The target is a GCN5-related N-acetyltransferase from Bacillales.

Target sequence: MKSEYQIRPYQEQDFPAIQRLNAAEGWNQLVRLHDRTKLAWQHSNAAFVVEHAGEVVGYVRGMTDTQVTLYICELLIDAEFRGQGLAQQLFARLHEAYPTTRIEVLASSSSESFYRGQAFRPFYGFRKSFE

Starting nanobody, numbered sequentially along the chain: QVQLVESGGGLVQAEGSLRLSCLVSGDNLDGYNNGWYRQAPGKQREFVARILKSGKIYYADSVRGRFTISKDNSKKTLYLQMGSLQPEDTAVYYCRLRHNLRYWGQGTQVTVSS

Modelled complex:
Amino acid sequence: MKSEYQIRPYQEQDFPAIQRLNAAEGWNQLVRLHDRTKLAWQHSNAAFVVEHAGEVVGYVRGMTDTQVTLYICELLIDAEFRGQGLAQQLFARLHEAYPTTRIEVLASSSSESFYRGQAFRPFYGFRKSFE
Amino acid sequence: QVQLVESGGGLVQAEGSLRLSCLVSGDNLDGYNNGWYRQAPGKQREFVARILKSGKIYYADSVRGRFTISKDNSKKTLYLQMGSLQPEDTAVYYCRLRHNLRYWGQGTQVTVSS
């Protein structure tokens, strides 16, 4: 990884940058529910950002019991910075932080091939919405 | 209505110097992180240098020590002083304000002859 990149733990001062990334990706519910999204980040214990030359350009937000399971809630790389292996480095950083866990995520149909290419084994998941 | 106009490119011999300018209209420099990128033929656009709104400065490894980024907020101009130029520096150079900007200027060609 070029020296202008750094992966580090999320800090509260990063939150405005998180929301800029969410807005640019069109993840409007996370942006609109500003305070709720901020609290979600505060309560997430497996959260890292990718910094490029002083700017946050990607992130992973996850939750873990620290021992068995690490669940990825969101993973986002700025479109301008995709195709450089940054998501793979975020996975490696999660593993480094919680080496006894397995990483789980609910992939969309559009992201399934990405996770298969990252050696994720398909696993059945269900989502229930109470709207 | 933010517009970015790069200038100062040209043909230069190896080990030579050039100074690029980026004139910003429709906004100010001081509210944004400001940067230079470049794109060689057949390659992806790559980062060159950035000056944050805090004043902190970053360089790509390939240009550190040879290039200097600076700005003049009163003239709304971002600069890139390029020294010790090598043929590998040949590219179209672009400036960018990292805000909600969705476009690039036309760029300015830098060609370094061996």
């Amino acid at each position: 990884m070029k020296s202008e990149y750094q992966i580090r733990p999320y800090q509260e001062q990063d939150f405005p940058a998180i929301q800029r990334l969410n807005a640019a990706e069109g993840w409007n519910q996370l942006v609109r529910l500003h305070d709720r999204t901020k609290l979600a980040w505060q309560h997430s214990n497996a959260a890292f950002v990718v910094e490029h030359a002083g700017e946050v350009v990607g992130y992973v937000r996850g939750m873990t019991d620290t021992q068995v399971t690490l669940y990825i809630c969101e993973l986002l790389i700025d479109a301008e910075f995709r195709g450089q292996g940054l998501a793979q480095q975020l996975f490696a950083r999660l593993h480094e932080a919680y080496p006894t866990t397995r990483i789980e995520v609910l992939a969309s149909s559009s992201s399934e091939s990405f996770y298969r290419g990252q050696a994720f084994r398909p696993f059945y998941g269900f989502r229930k919405s109470f709207e | 209505q933010v517009q970015l106009v790069e200038s100062g490119g040209g043909l230069v011999q190896a080990e030579g110097s050039l100074r690029l300018s980026c004139l910003v209209s429709g906004d100010n420099l001081d509210g944004y992180n400001n940067g230079w990128y470049r794109q060689a033929p057949g390659k992806q656009r790559e980062f060159v240098a950035r000056i944050l709104k805090s004043g902190k400065i970053y360089y790509a490894d390939s240009v550190r020590g040879r290039f200097t980024i600076s700005k003049d907020n009163s003239k709304k101009t971002l600069y890139l002083q390029m020294g010790s130029l090598q043929p590998e520096d040949t590219a179209v150079y672009y400036c960018r304000l990292r805000h909600n900007l969705r476009y690039w200027g036309q760029g300015t060609q830098v060609t370094v002859s061996s």

All structures and binding effects described here are model predictions, and experiments might show something different.

## Mutant 1: position 58

The substitution p.Tyr58Leu changes a tyrosine in the binder's CDR2 that rests against the target's loop residues Ala53 and Gly54. The predicted effect is strongly negative. The binder can no longer be placed reliably, which suggests that branched leucine is a poor stand-in for a flat ring against these small residues.

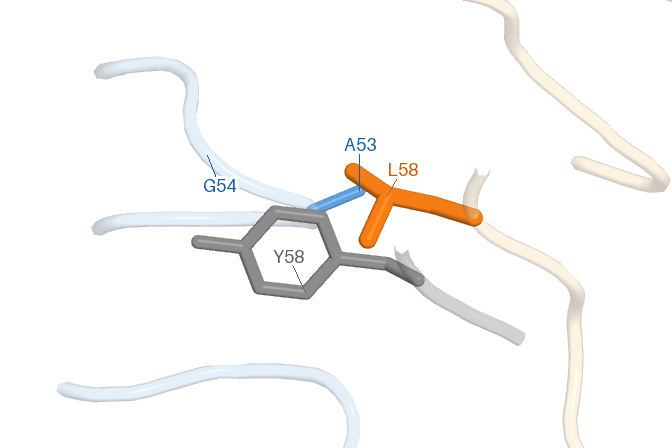
The p.Tyr58Leu site, with the old side chain in gray, the new one in orange, and target Ala53 and Gly54 in blue. Here and below, any dashes link polar atoms that lie close in one sampled model; the discussion ignores those that don't recur across predictions.

## Mutant 2: positions 52 and 58

In p.Leu52Ser + p.Tyr58Leu, the same tyrosine is replaced along with a CDR2 leucine touching target Gly54. Again the predicted effect is strongly negative, and no dependable binding arrangement emerges. Since p.Tyr58Leu is damaging alone, this says little about serine.

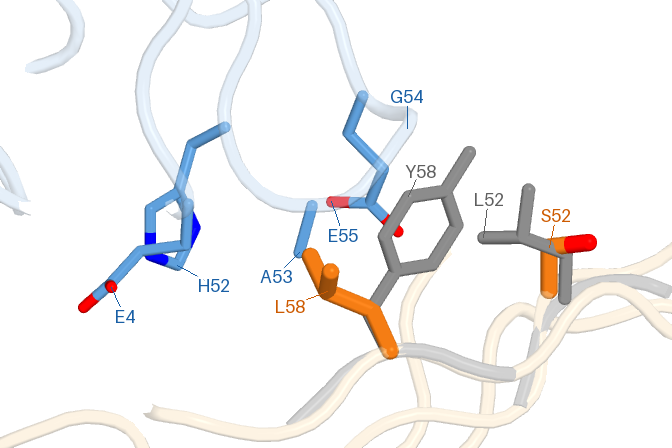
Mutant p.Leu52Ser + p.Tyr58Leu overlaid on the parent's pose, near target Ala53 and Gly54.

## Mutant 3: positions 50 and 98

Two binder arginines change in p.Arg50Trp + p.Arg98His. Arg50, in CDR2, hydrogen-bonds to target His52 and the Ala53 backbone and forms a salt bridge with Glu55. Arg98, in CDR3, pairs with target Glu55, Asp78 and Glu80. A large negative effect is predicted. The binder's placement becomes uncertain, probably because neither replacement offers this acidic surface a reliable positive charge.

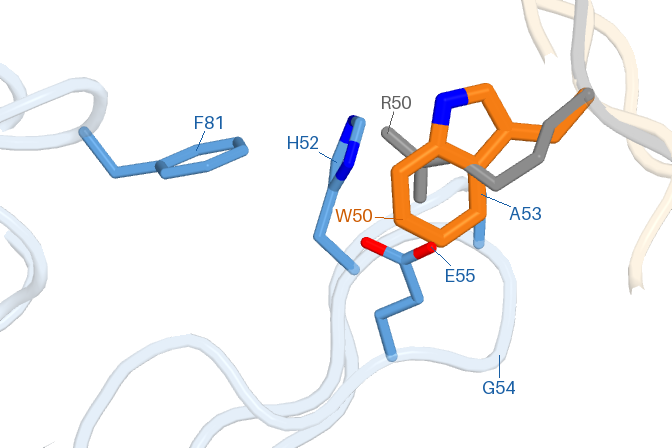
The p.Arg50Trp substitution overlaid on the parent's pose, near target His52 and Glu55.

## Mutant 4: positions 50 and 58

With p.Arg50Tyr + p.Tyr58Ile, the binder exchanges both the arginine reaching target His52 and Glu55 and the ring covering the loop between them. The predicted effect is strongly negative. No convincing complex is modelled, and lost charge, altered packing or both could be responsible.

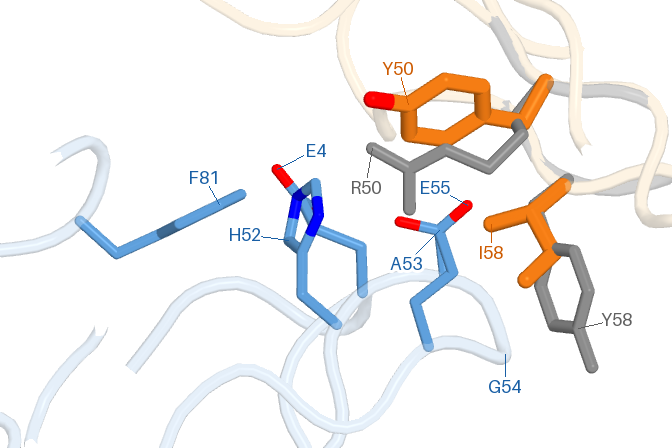
Mutant p.Arg50Tyr + p.Tyr58Ile overlaid on the parent's pose, beside target His52 through Glu55.

## Mutant 5: positions 99 and 100

The pair p.His99Gly + p.Asn100Val alters two CDR3 residues with no lasting target contact. The predicted effect is strongly positive, and this becomes the parent sequence. Val100 lies against Arg20 in a target helix, which Gly99 just grazes. Valine may suit the hydrocarbon stretch of arginine, while glycine may let the loop adjust, but their contributions are not separated. Binder Lys53 also ends up near the like charge of target Arg20.

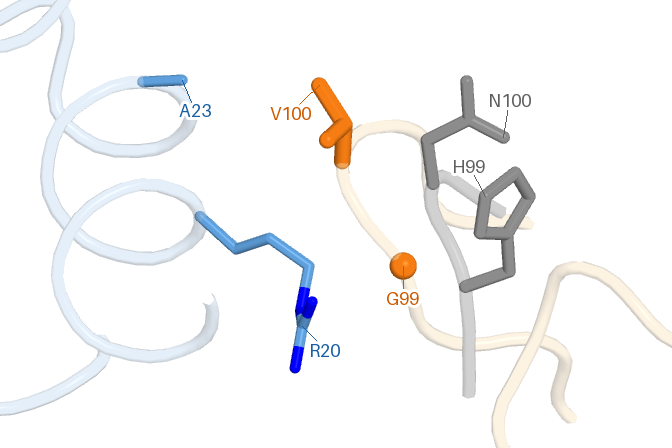
The p.His99Gly + p.Asn100Val sites with target Arg20 and Ala23.

## Mutant 6: positions 33 and 96

Next, p.Asn33Gln + p.Arg96Asn replaces a CDR1 asparagine hydrogen-bonded to target Glu55 and a CDR3 arginine paired with target Glu80. The prediction is a large negative effect. Gln33 only brushes target Arg20 and Glu55, and Asn96 makes no stable contact. Target Glu80 gains a hydrogen bond from binder Trp104 but also loses its salt bridge to binder Arg102, probably a poor trade.

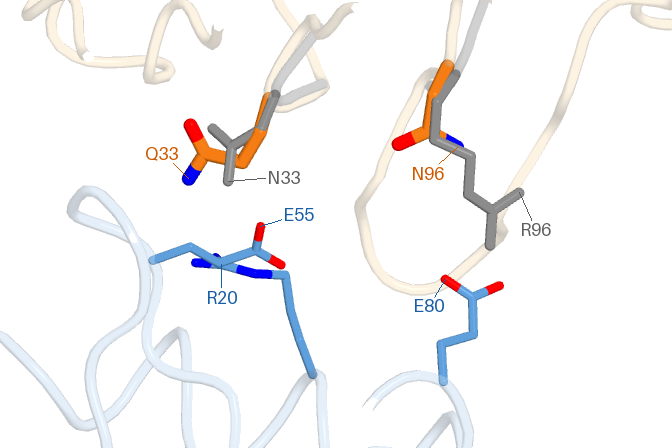
The p.Asn33Gln + p.Arg96Asn sites with target Arg20, Glu55 and Glu80.

## Mutant 7: positions 52 and 100

In p.Leu52Tyr + p.Val100Ile, the side chains touching target Gly54 and Arg20, respectively, both grow. The predicted effect is strongly negative. Ile100 still meets target Arg20, and Tyr52 hydrogen-bonds to target His52, but the binder shifts and its framework residue Phe47 leaves target His52 and Ala53. The new contacts apparently do not repay the disruption.

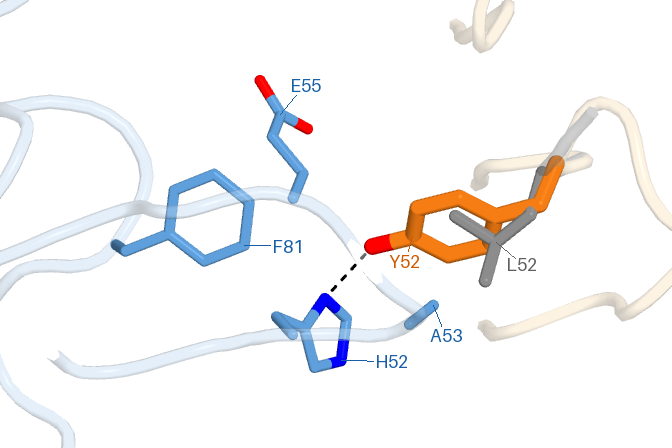
The p.Leu52Tyr site near target His52 and Ala53, with the parent overlaid on the new pose.

## Mutant 8: positions 29 and 101

The substitutions p.Leu29Ile + p.Leu101Arg affect CDR1 and CDR3 leucines that make no consistent target contact. Here the predicted effect is positive, and both enter the parent sequence. Neither new residue engages the target steadily, so contacts do not explain the gain.

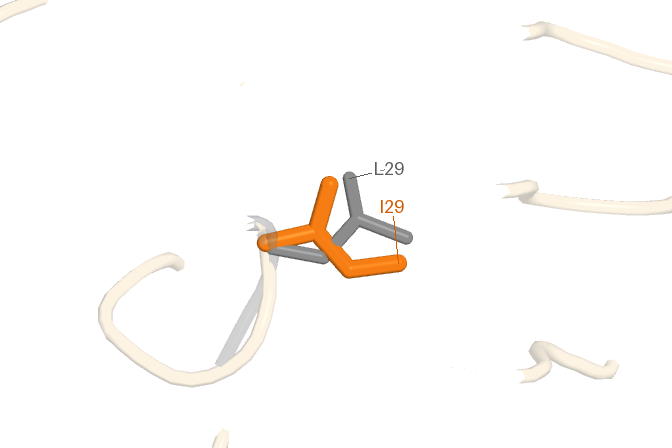
The p.Leu29Ile site, with no target residue near enough to draw.

## Mutant 9: position 53

The single substitution p.Lys53Ile replaces the CDR2 lysine lying near target Arg20. A positive effect is predicted, and the parent sequence takes it up. Ile53 packs against that arginine, plausibly turning charge repulsion into nonpolar contact. Binder Asn33 and Leu52 also gain packing against target Glu55, and binder Val100 against target Ala23.

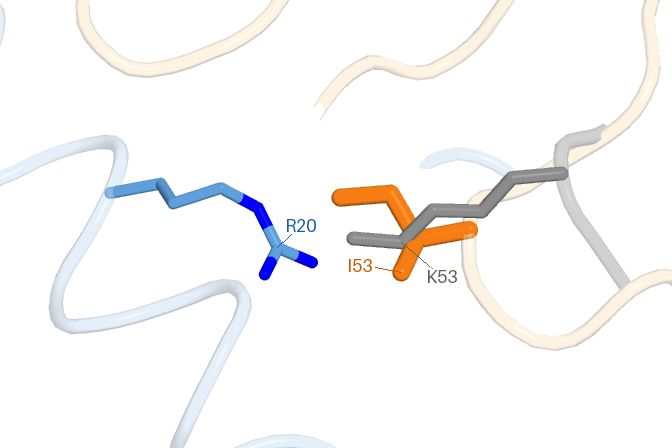
The p.Lys53Ile site beside target Arg20.

## Mutant 10: positions 29 and 54

In p.Ile29Leu + p.Ser54Asp, CDR1 regains its leucine and CDR2 acquires an acid, at positions without persistent target contacts. The predicted effect is roughly neutral, so the parent sequence stays. Neither replacement gains a contact, which may explain the tolerance.

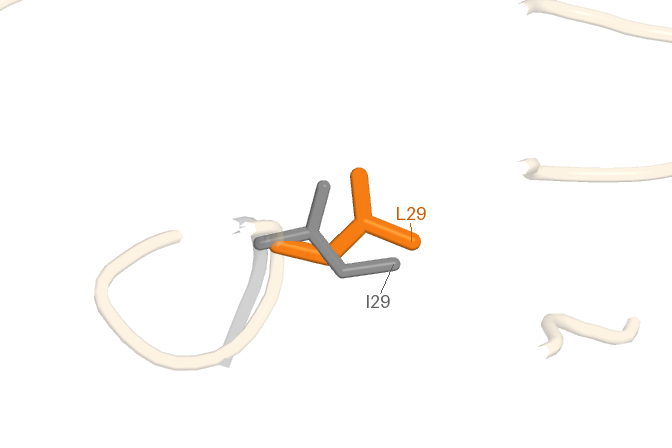
The p.Ile29Leu site, with no target residue within drawing range.

## Mutant 11: position 53

With p.Ile53Ser, a small polar residue replaces the isoleucine resting on target Arg20. The predicted effect is negative. Ser53 has no regular partner, and binder Leu52 and Val100 lose their respective contacts with target Glu55 and Ala23. Serine is also uncharged, so isoleucine's advantage likely involves packing as well as the removal of lysine's charge.

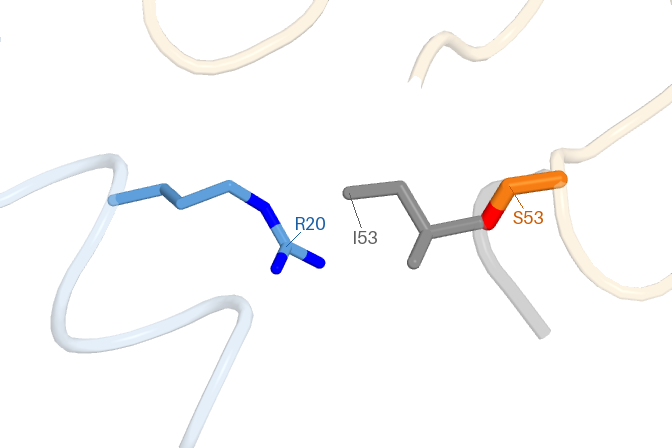
The p.Ile53Ser site beside target Arg20.

## Mutant 12: positions 50 and 52

The pair p.Arg50Tyr + p.Leu52Lys moves a positive charge along CDR2, replacing the arginine bonded to target His52 and Glu55 and the leucine against target Gly54 and Glu55. Its predicted effect is strongly negative. Tyr50 lies on target His52 and Ala53, and Lys52 hydrogen-bonds to the latter's backbone. Neither engages target Glu55, and binder Asn33 loses it too, suggesting that where the charge sits matters.

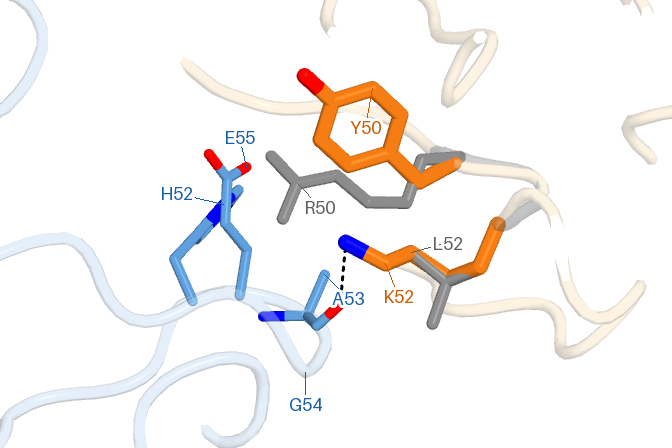
Mutant p.Arg50Tyr + p.Leu52Lys near target His52 through Glu55, with the parent overlaid on the new pose.

## Mutant 13: positions 33 and 50

Both residues replaced in p.Asn33Lys + p.Arg50Ile contact target Glu55, through a hydrogen bond and a salt bridge respectively. A strongly negative effect is predicted, with no trustworthy placement of the binder. Lysine in CDR1 presumably cannot rebuild that polar network.

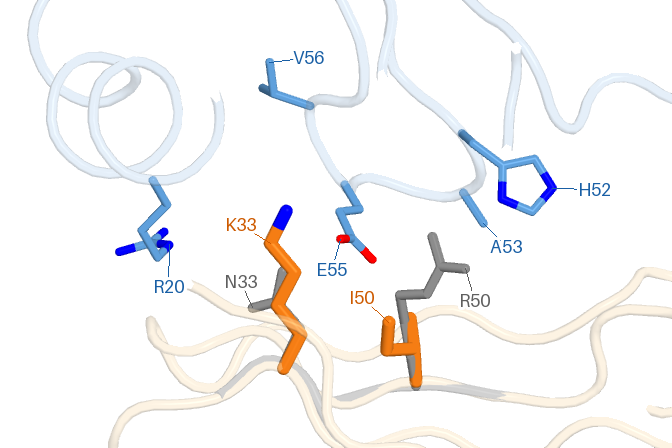
Mutant p.Asn33Lys + p.Arg50Ile overlaid on the parent's pose, near target Arg20, His52 and Glu55.

## Mutant 14: position 52

On its own, p.Leu52Phe puts an aromatic ring in place of the leucine touching target Gly54 and Glu55. The predicted effect is large and negative, and the binding geometry is unresolved. Both side chains are hydrophobic, so size or shape probably matters here.

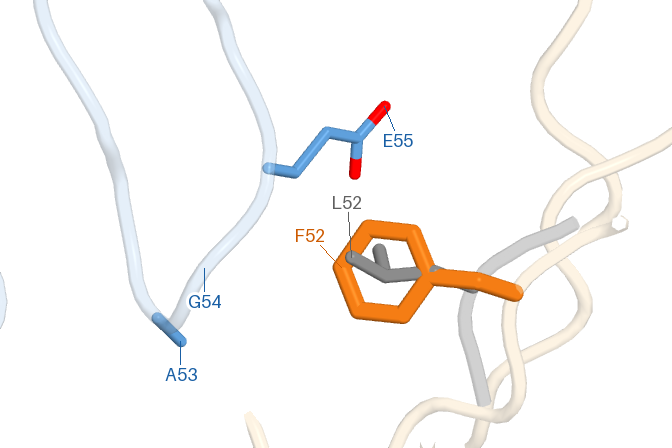
The p.Leu52Phe site with target Ala53, Gly54 and Glu55.

## Mutant 15: positions 98 and 102

The substitutions p.Arg98Tyr + p.Arg102Tyr both fall in CDR3. Arg98 bridges target Glu55, Asp78 and Glu80 and touches Phe81, while Arg102 pairs with target Asp78. The predicted effect is strongly negative. No clear binding mode remains, likely because neutral tyrosines cannot replace the salt bridges.

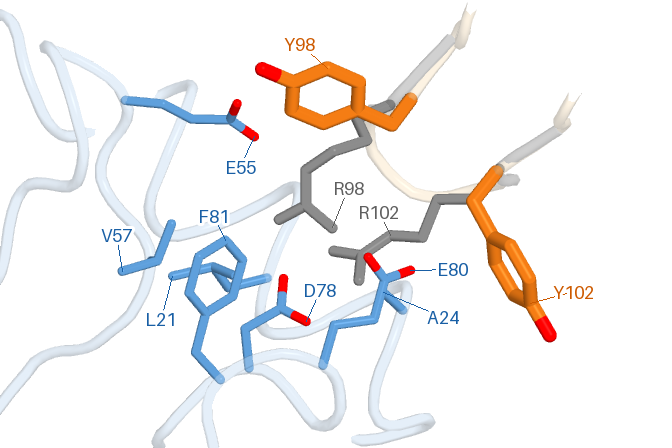
Mutant p.Arg98Tyr + p.Arg102Tyr overlaid on the parent's pose, near target Glu55, Asp78, Glu80 and Phe81.

## Mutant 16: positions 52 and 102

In p.Leu52Ala + p.Arg102Lys, the leucine on target Gly54 and Glu55 shrinks, and the arginine paired with target Asp78 becomes lysine. The prediction is a strongly negative effect. Lys102 keeps the salt bridge, but Ala52 reaches only target Gly54. Binder Asn33 loses its hydrogen bond to target Glu55, and binder Ile53 leaves target Arg20. Looser CDR2 packing is a plausible cause, though lysine may contribute.

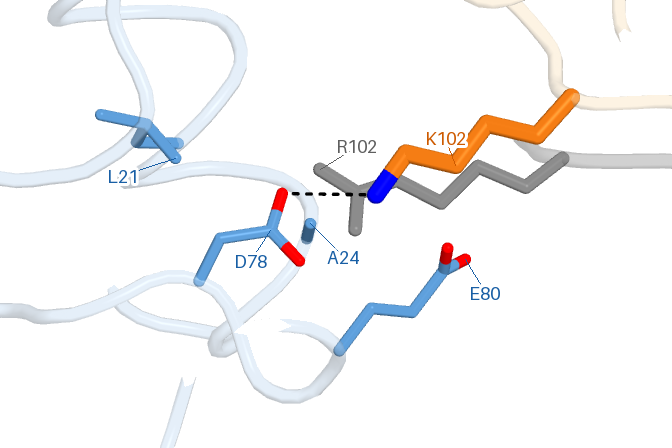
The p.Arg102Lys site with target Leu21, Ala24, Asp78 and Glu80.

## Mutant 17: positions 50 and 58

The pair p.Arg50Gly + p.Tyr58Val removes the side chain bonded to target His52 and Glu55 and shortens the one covering target Ala53 and Gly54. The predicted effect is negative. Gly50 holds no contact and Val58 touches only target Ala53, losses that probably account for the decline. The contacts do not explain why it is milder than with earlier substitutions at these positions.

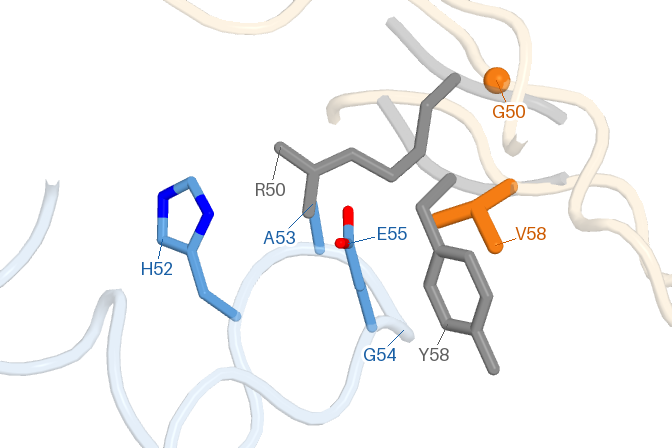
The p.Arg50Gly + p.Tyr58Val sites with target His52 through Glu55.

## What the predictions favor

The best design is mutant 9, which carries p.Leu29Ile + p.Lys53Ile + p.His99Gly + p.Asn100Val + p.Leu101Arg. Relative to the start, the predicted effect is strongly positive, and the interface is modelled with confidence.

Final sequence: QVQLVESGGGLVQAEGSLRLSCLVSGDNIDGYNNGWYRQAPGKQREFVARILISGKIYYADSVRGRFTISKDNSKKTLYLQMGSLQPEDTAVYYCRLRGVRRYWGQGTQVTVSS

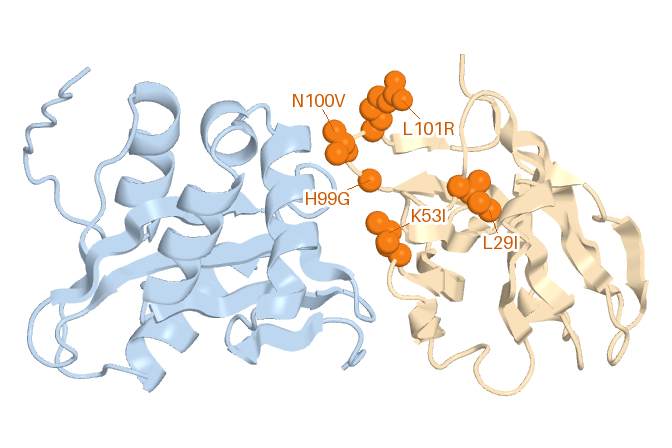
The whole final complex, with the target pale blue, the binder pale orange and side chains that differ from the start as orange spheres.

The predictions favor arginines at binder positions 50, 96, 98 and 102, facing the target's acidic Glu55, Asp78 and Glu80, supported by a hydrogen bond from binder Asn33. Along target His52 through Glu55, they favor keeping the binder's medium-sized Leu52 and aromatic Tyr58, beside Phe47, which is never varied. At the target helix bearing Arg20 and Ala23, they favor branched nonpolar side chains, binder Ile53 and Val100, the latter introduced together with Gly99.

The changes to avoid are removing those arginines, enlarging or shrinking binder Leu52, giving up the ring at position 58, and placing lysine or serine at position 53. Single substitutions support the preferences at binder positions 52, 53 and 58, while the others rest on paired substitutions and are less certain.